# Engineering a nanobody against a Fic/DOC family protein

The target is a bacterial Fic/DOC family protein.

Target sequence: MNHFRAFDFILQNYAQSLNEKIIKHLHKILKTNTTDADLDWFNVGEYKALANTIGDKENSPPDKVTSDMEKLIDDYLMLSKYDFHTLLKFHVDFEAIHPFQDGNGRVGRLLLFKECLNHGIIPFIIDNDHKQFYSRGLREIYRESGYLTDTCLSAQDKYTAYCKHFVKDFR

Starting nanobody, numbered sequentially along the chain: EVQLVESGGGQVETGGSLRLSCQASGSNFEDYLLAWFRQRPGKEREFVATIDEDQGTETYGSSVKGRFTISRDNAKSTVYLQMNSLKPEDTAVYYCYARNGYSDSWGQGTQVTVSS

Predicted complex (target, then binder):
């Protein structure tokens, strides 16, 4: 339910320039109506209150999240060219900050999908077949950047194949 | 919906280690955020650790960071809490917790007692 609402928001707003409000709003859409009455640390639609880690990597500390996100967004918006690799770099940098208490992977992938549409790049979905390789790709990004790139290109190829098949069946 | 059963609690001396396990039954374990909470004598229940369902993102309460490690095994539908360098202050009932976009569930708790 919430995942479909997030895609509907993206399809209606993909051409809007990326900003902090959009990022927080996607988190709010994804986490609204989740059952968590007694857990203050979820911060629906707001940045994390407690430090978090992925594997052995420590992400931005909570008191640096706002400034790190502002710099990330500002640097991204100042780019002269947008292609697959610049969008993927934004994604990697977003996940390194890990600004929310949870749901960062989903928000990050939705933002990547949105920005693909905004810049005329064929988007992709990380499905169950790709999820393990995607997670490895992020963990290993500074040791071997090819794992994430190859996984996302493979997901893009699969998405392209589905789009060609679907259009053929309805034409 | 998931049912949760904790195990591995018991008595251990200060400085010791203990590993808690929480077995889930039900479908779609891989879609759940998993957590451990504890309730110390005379205190309110407090957050200990969580591991998410997407990237395995870990968050720890300040009193246990560096000493406790949460992990999950989706193939066995199990979440673990490795507790090292235990202190008398860690004496509590430890609860397993799971949630997704539809529901949440709590285990019945397992007692951990840390003696001098």
């Amino acid at each position: 339910m919430n995942h479909f609402r997030a895609f509907d928001f993206i399809l209606q707003n993909y051409a809007q320039s990326l900003n902090e409000k959009i990022i927080k709003h996607l988190h709010k859409i994804l986490k609204t109506n989740t059952t968590d009455a007694d857990l203050d640390w979820f911060n629906v639609g707001e940045y994390k209150a407690l430090a978090n880690t992925i594997g052995d990597k420590e992400n931005s500390p909570p008191d640096k999240v706002t400034s790190d996100m502002e710099k990330l967004i500002d640097d991204y918006l100042m780019l002269s060219k947008y292609d697959f690799h610049t969008l993927l770099k934004f994604h990697v940098d977003f996940e390194a900050i890990h600004p929310f208490q949870d749901g960062n992977g989903r928000v990050g992938r939705l933002l990547l999908f949105k920005e693909c549409l905004n810049h005329g790049i064929i988007p992709f979905i990380i499905d169950n077949d790709h999820k393990q390789f995607y997670s490895r790709g992020l963990r290993e990004i500074y040791r071997e950047s090819g794992y994430l790139t190859d996984t996302c290109l493979s997901a893009q190829d699969k998405y392209t194949a589905y789009c060609k098949h679907f259009v053929k069946d309805f034409r | 919906e998931v049912q949760l059963v904790e195990s591995g609690g018991g008595q251990v001396e200060t400085g010791g280690s203990l590993r808690l396990s929480c077995q889930a039954s039900g479908s779609n374990f891989e879609d759940y955020l998993l957590a451990w909470f504890r309730q110390r004598p005379g205190k309110e229940r407090e957050f200990v650790a969580t591991i998410d369902e997407d990237q395995g993102t870990e968050t720890y309460g300040s009193s246990v960071k560096g000493r406790f490690t949460i992990s999950r095994d989706n193939a066995k539908s199990t979440v673990y809490l490795q507790m090292n360098s235990l202190k008398p202050e860690d004496t509590a009932v430890y609860y397993c917790y799971a949630r997704n976009g539809y529901s949440d569930s709590w285990g019945q708790g397992t007692q951990v007692t840390v003696s001098s």

All structures and outcomes described here come from computation rather than experiment.

## T59Y and Y97F

The first candidate carries T59Y and Y97F, and its predicted binding is much weaker than that of the parent, the best design so far. In the parent's CDR2 loop, T59 rests against target L50 and hydrogen-bonds to target Q101, while Y97 in CDR3 contacts target L39. Tyrosine may be too large to replace T59, but the candidate cannot be placed reliably on the target, so the cause is uncertain.

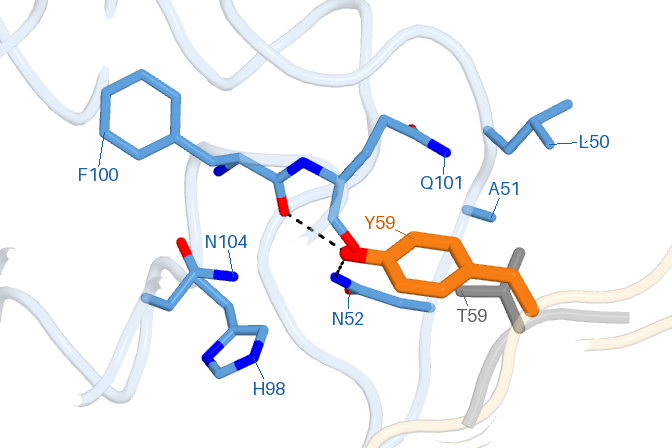
T59Y, with the old side chain in gray, the new in orange, and target residues including L50 and Q101 in blue. Here and below, any dashes link polar atoms that lie close in one sampled model; the text goes by what most predictions agree on, which may be fewer bonds.

## D54Q, N100Q and G101P

Combining D54Q, N100Q and G101P weakens predicted binding greatly. The parent's D54, in CDR2, forms salt bridges with target R109 and K131, which neutral glutamine cannot reproduce. Binder N100 and G101 make little contact, although proline could constrain their CDR3 backbone. No dependable model of the complex emerges to test either idea.

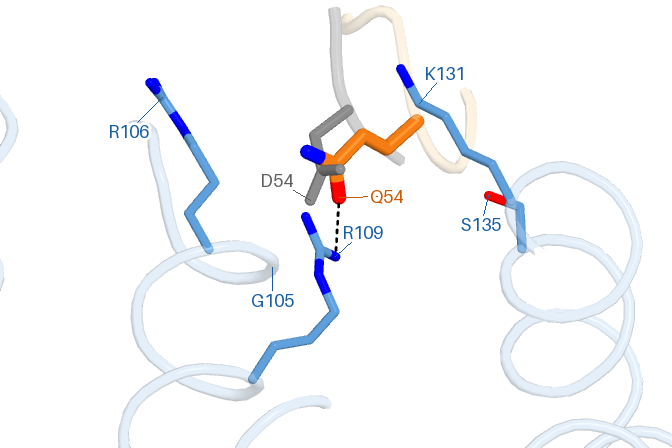
D54Q beside target R106, R109 and K131.

## D54S and N100E

With D54S and N100E, predicted binding is far weaker, and the binder's placement is unresolved. Serine also removes the charge facing target R109 and K131. An acid at binder position 100, which has no lasting contact in the parent, apparently does not compensate.

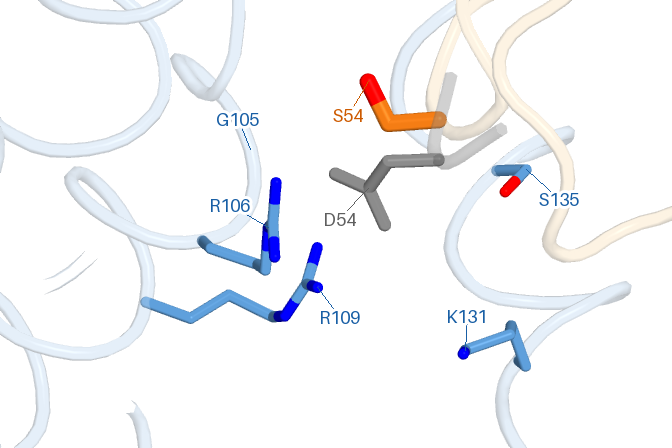
D54S with target R109, K131 and S135.

## L33N, L34M, E53D and E58I

Together, L33N, L34M, E53D and E58I give stronger predicted binding, and this candidate becomes the parent. In CDR1, N33 replaces leucine's packing against target D102 with a hydrogen bond, plausibly a better match for an acid. Binder position 34 stays out of steady contact.

In CDR2, the shorter D53 keeps the salt bridge to target R106 but drops a backbone hydrogen bond to target K131. Binder I58 preserves the main-chain hydrogen bond with target T53. Nearby, binder D52 now meets target D102, and binder Q55 packs against and hydrogen-bonds to target G105. The loop may sit more snugly, though no single swap can be credited.

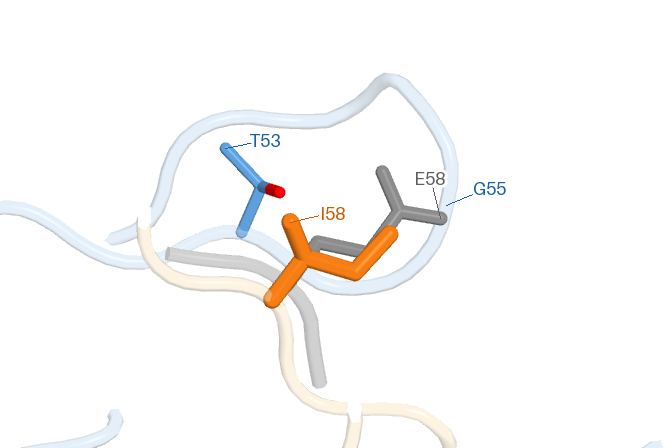
E58I alongside target T53 and G55.

## R99K and Y102F

Predicted binding is weaker after the CDR3 swaps R99K and Y102F. Lysine retains the salt bridge with target D36 but loses arginine's contact with target L39. Phenylalanine lacks tyrosine's hydroxyl, and the hydrogen bond to the backbone of target M1 disappears. Binder G101 also loses its hydrogen bonding to target T35, so even conservative swaps can disturb a neighbor.

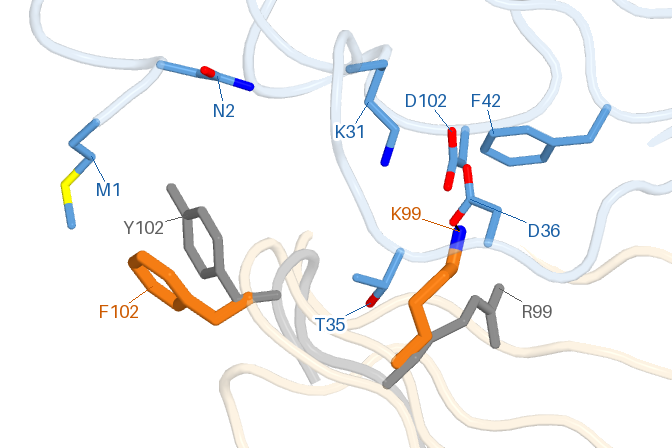
R99K and Y102F with target M1, T35 and D36.

## D53P, Q55N and T59I

The swaps D53P, Q55N and T59I leave predicted binding much weaker, with no trustworthy bound structure. Each threatens a polar contact. Proline cannot form the salt bridge to target R106, asparagine may fall short of target E95 and G105, and isoleucine has no hydroxyl to offer target Q101.

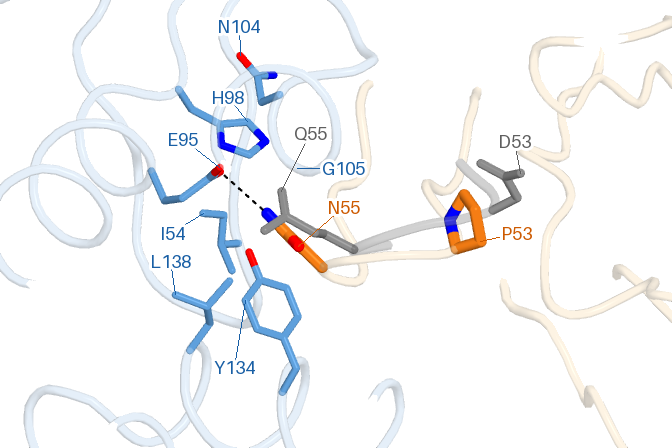
Q55N and D53P with target E95, G105 and Y134.

## T57V and I58R

A candidate bearing T57V and I58R is predicted to bind far more weakly. Valine resembles threonine in shape and still lies against target N52 and H98, but it loses the hydrogen bond to that histidine. Binder R58 keeps the main-chain link to target T53 and adds a hydrogen bond to the backbone of target G55, while binder Q55 leaves target G105. These losses seem to outweigh the gains, which include new packing on target L39, L50 and I54.

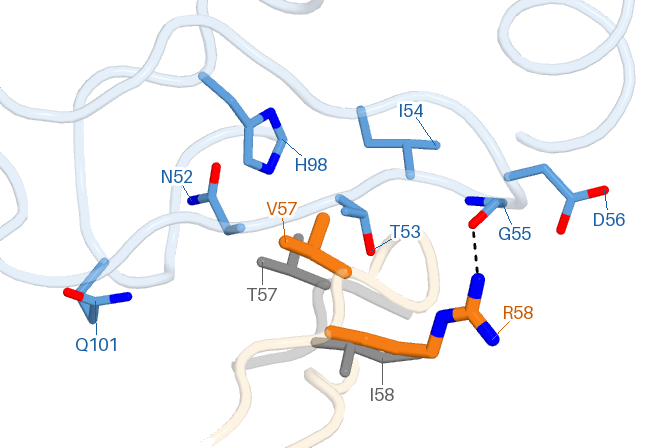
T57V and I58R among target N52, T53, G55 and H98.

## D52Y, I58T and R99V

Introducing D52Y, I58T and R99V sharply weakens predicted binding. Valine cannot supply arginine's salt bridge to target D36, and tyrosine may crowd target D102. Binder position 58 bonds through its backbone and might be more tolerant, but the modelled complex is too uncertain to tell.

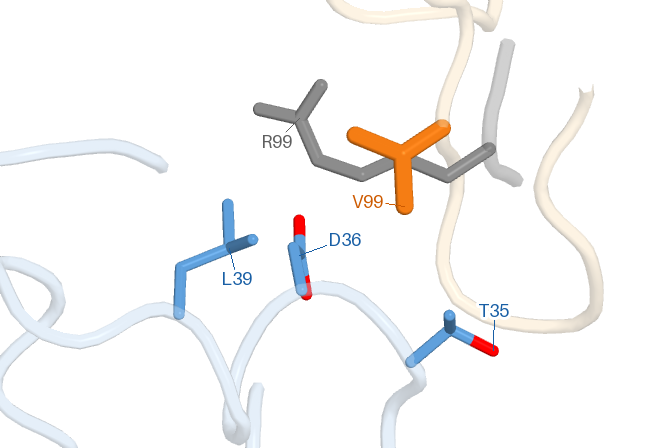
R99V near target T35, D36 and L39.

## T57W and I58D

For T57W with I58D, predicted binding is much weaker, and no reliable arrangement is found. Tryptophan probably overfills the space threonine occupies against target N52 and H98. Aspartate could also unsettle the backbone pairing with target T53.

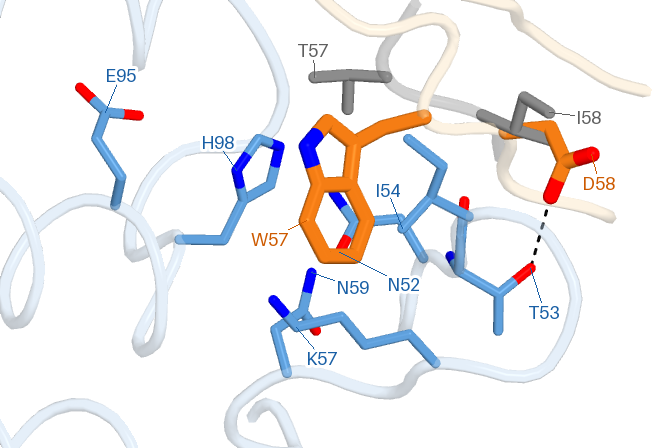
T57W and I58D with target N52, T53 and H98.

## D54N, R99V and S103G

The combination of D54N, R99V and S103G yields far weaker predicted binding. The binder shifts, and its N54 hydrogen-bonds to target E95, R109 and Y134 in place of the salt bridges to R109 and K131. Binder V99 loses the pairing with target D36, and G103 gives up only a glancing contact. A new salt bridge from binder D31 to target R106 does not rescue the candidate, suggesting that the original charge pairs help position the loops.

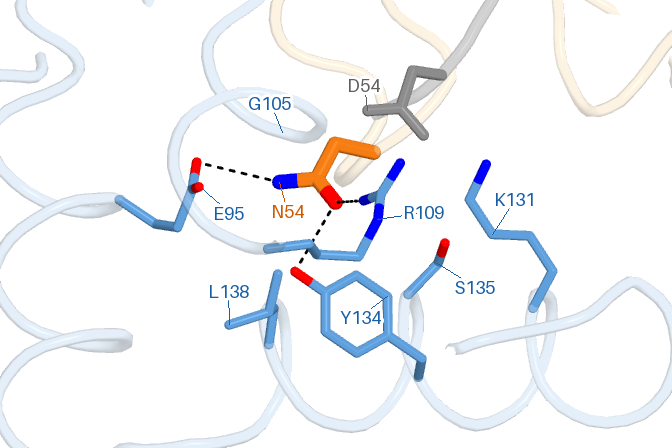
D54N among target E95, R109, K131 and Y134.

## D52W, D54S, T57E and R99A

When D52W, D54S, T57E and R99A are combined, predicted binding becomes much weaker. The swaps remove the charged partners of target R109, K131 and D36, replace the hydroxyl beside target H98, and add bulk near target D102. Any of these could contribute, and the new contacts cannot be modelled with confidence.

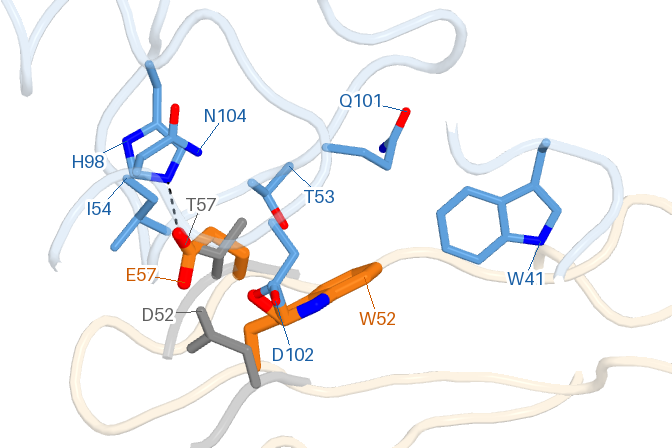
T57E and D52W with target W41, H98 and D102.

## G56Y and T59S

Weaker predicted binding follows G56Y and T59S. Like the glycine it replaces, binder Y56 only grazes the target. Serine keeps the hydrogen bond to target Q101 and adds another to the backbone of target A51, but no longer packs against target L50. Threonine's methyl group may therefore matter, or the loop may need glycine's flexibility.

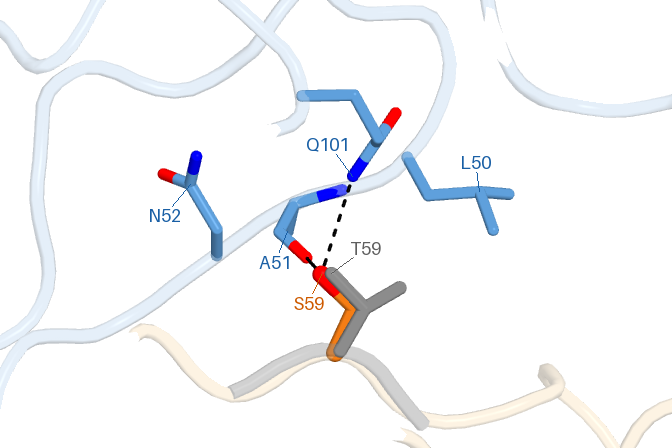
T59S beside target L50, A51 and Q101.

## T50I, R99Q and G101S

The candidate with T50I, R99Q and G101S has weaker predicted binding. Isoleucine gains packing on target W41. However, glutamine offers only hydrogen bonds and packing where arginine had a salt bridge to target D36, and binder S101 loses the backbone bonding to target T35. Binder N100 picks up a bond to that threonine, apparently too little to compensate.

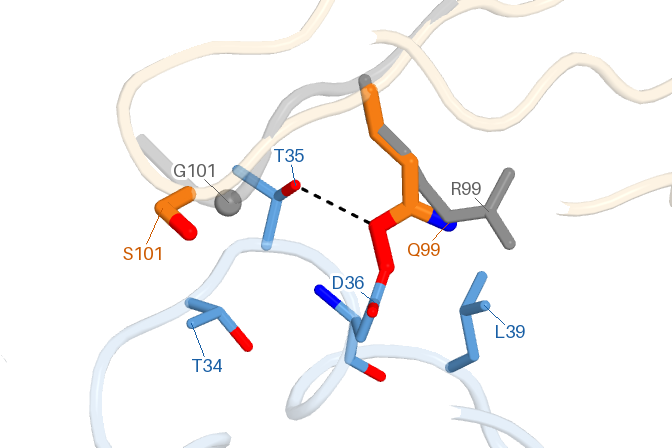
R99Q and G101S near target T34, T35 and D36.

## Y97S and S103Q

With Y97S and S103Q, predicted binding is stronger, and both swaps pass into the new parent. Their own contacts do not explain the gain: binder S97 loses tyrosine's faint contact with target T35, and Q103 merely brushes that residue, as serine did. The effect may be indirect, since binder D104 gains a hydrogen bond to target T35, and binder D54 to the backbone of target R106. Binder G101 loses part of its bonding to target T35.

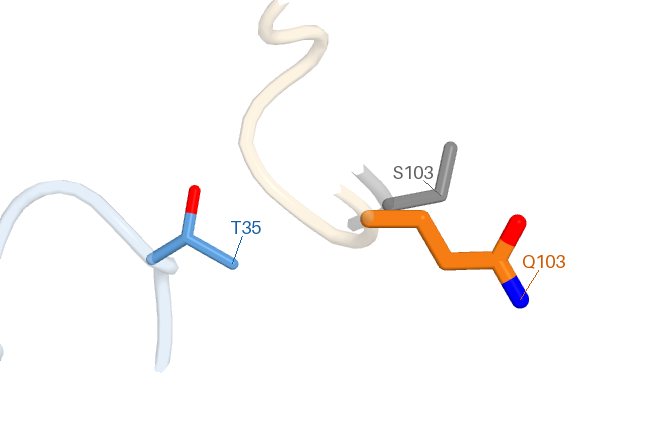
S103Q next to target T35.

## D52A and T57A

The swaps D52A and T57A make predicted binding far weaker. Binder A52 removes a like charge near target D102, which might be expected to help. Yet binder A57 loses the hydrogen bond to target H98 and the packing on target N52. Neighboring contacts with target K131 and G105 also vanish, suggesting that one or both original side chains hold CDR2 in place.

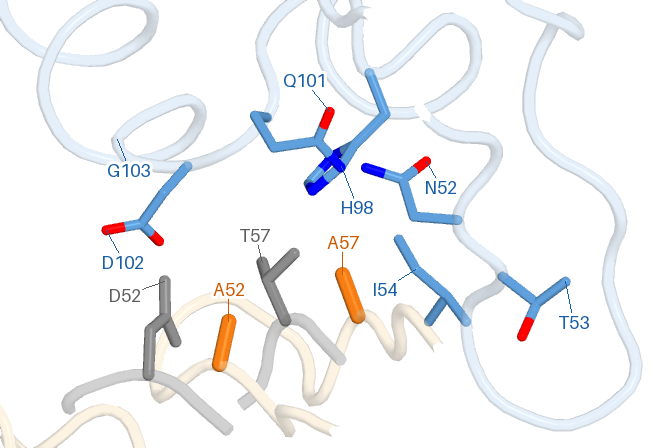
T57A and D52A with target N52, H98 and D102.

## N28T, G101T and D104T

Predicted binding grows stronger with N28T, G101T and D104T, and all are kept. Binder T101 preserves the main-chain hydrogen bond to target T35 and adds packing on target T34. Binder R99 and N100 also gain contacts with target T35, while T104 largely withdraws from it and position 28 remains without steady contact. Hydrogen bonds from binder N33 to target D102 and from binder D54 to target R106 are lost. A closer CDR3 fit may outweigh these losses, though the swaps' contributions cannot be separated.

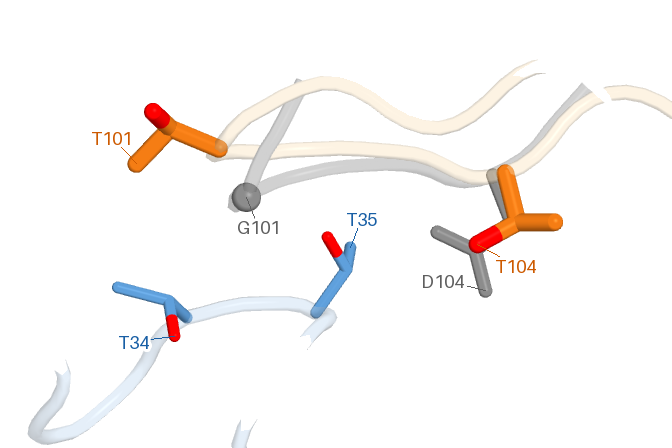
G101T and D104T beside target T34 and T35.

## The combined swaps

The best design carries N28T, L33N, L34M, E53D, E58I, Y97S, G101T, S103Q and D104T. Its predicted binding is much stronger than the starting nanobody's, and its interface is modelled with confidence.

Final sequence: EVQLVESGGGQVETGGSLRLSCQASGSTFEDYNMAWFRQRPGKEREFVATIDDDQGTITYGSSVKGRFTISRDNAKSTVYLQMNSLKPEDTAVYYCSARNTYQTSWGQGTQVTVSS

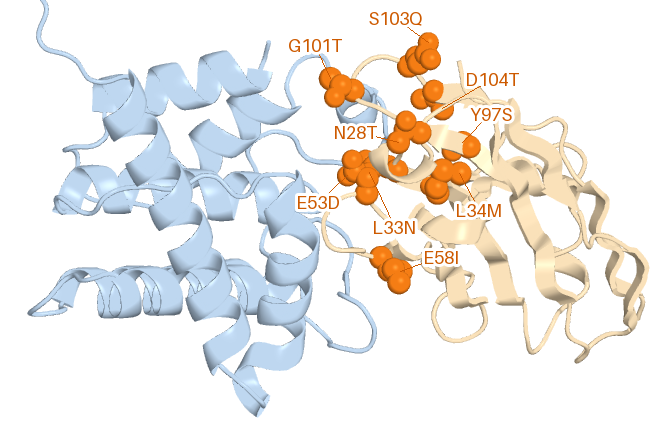
The final complex, with the target pale blue, the binder pale orange, and side chains that differ from the start as orange spheres.

## What this target wants from a binder

The predictions favor a polar CDR2, with acids at binder positions 53 and 54 facing target R106, R109 and K131, and glutamine at 55 reaching target E95 and G105. Threonines at 57 and 59 combine compact packing with hydrogen bonds to target H98 and Q101. Isoleucine is accepted at 58, where the backbone pairs with target T53. In CDR3, the favored pattern is arginine at 99 for target D36, with the backbone of 100 and 101 against target T35. Framework F47 adds aromatic packing on target W41.

The predictions argue against neutralizing binder D54 or R99, removing the hydroxyl at 57 or 59, and adding bulky aromatics at 52, 56, 57 or 59. They also favor keeping binder D52 despite its acidic neighbor. Because every candidate combines swaps, these preferences are inferences, best supported at D54, T57, T59 and R99, where varied replacements consistently accompany weaker predicted binding.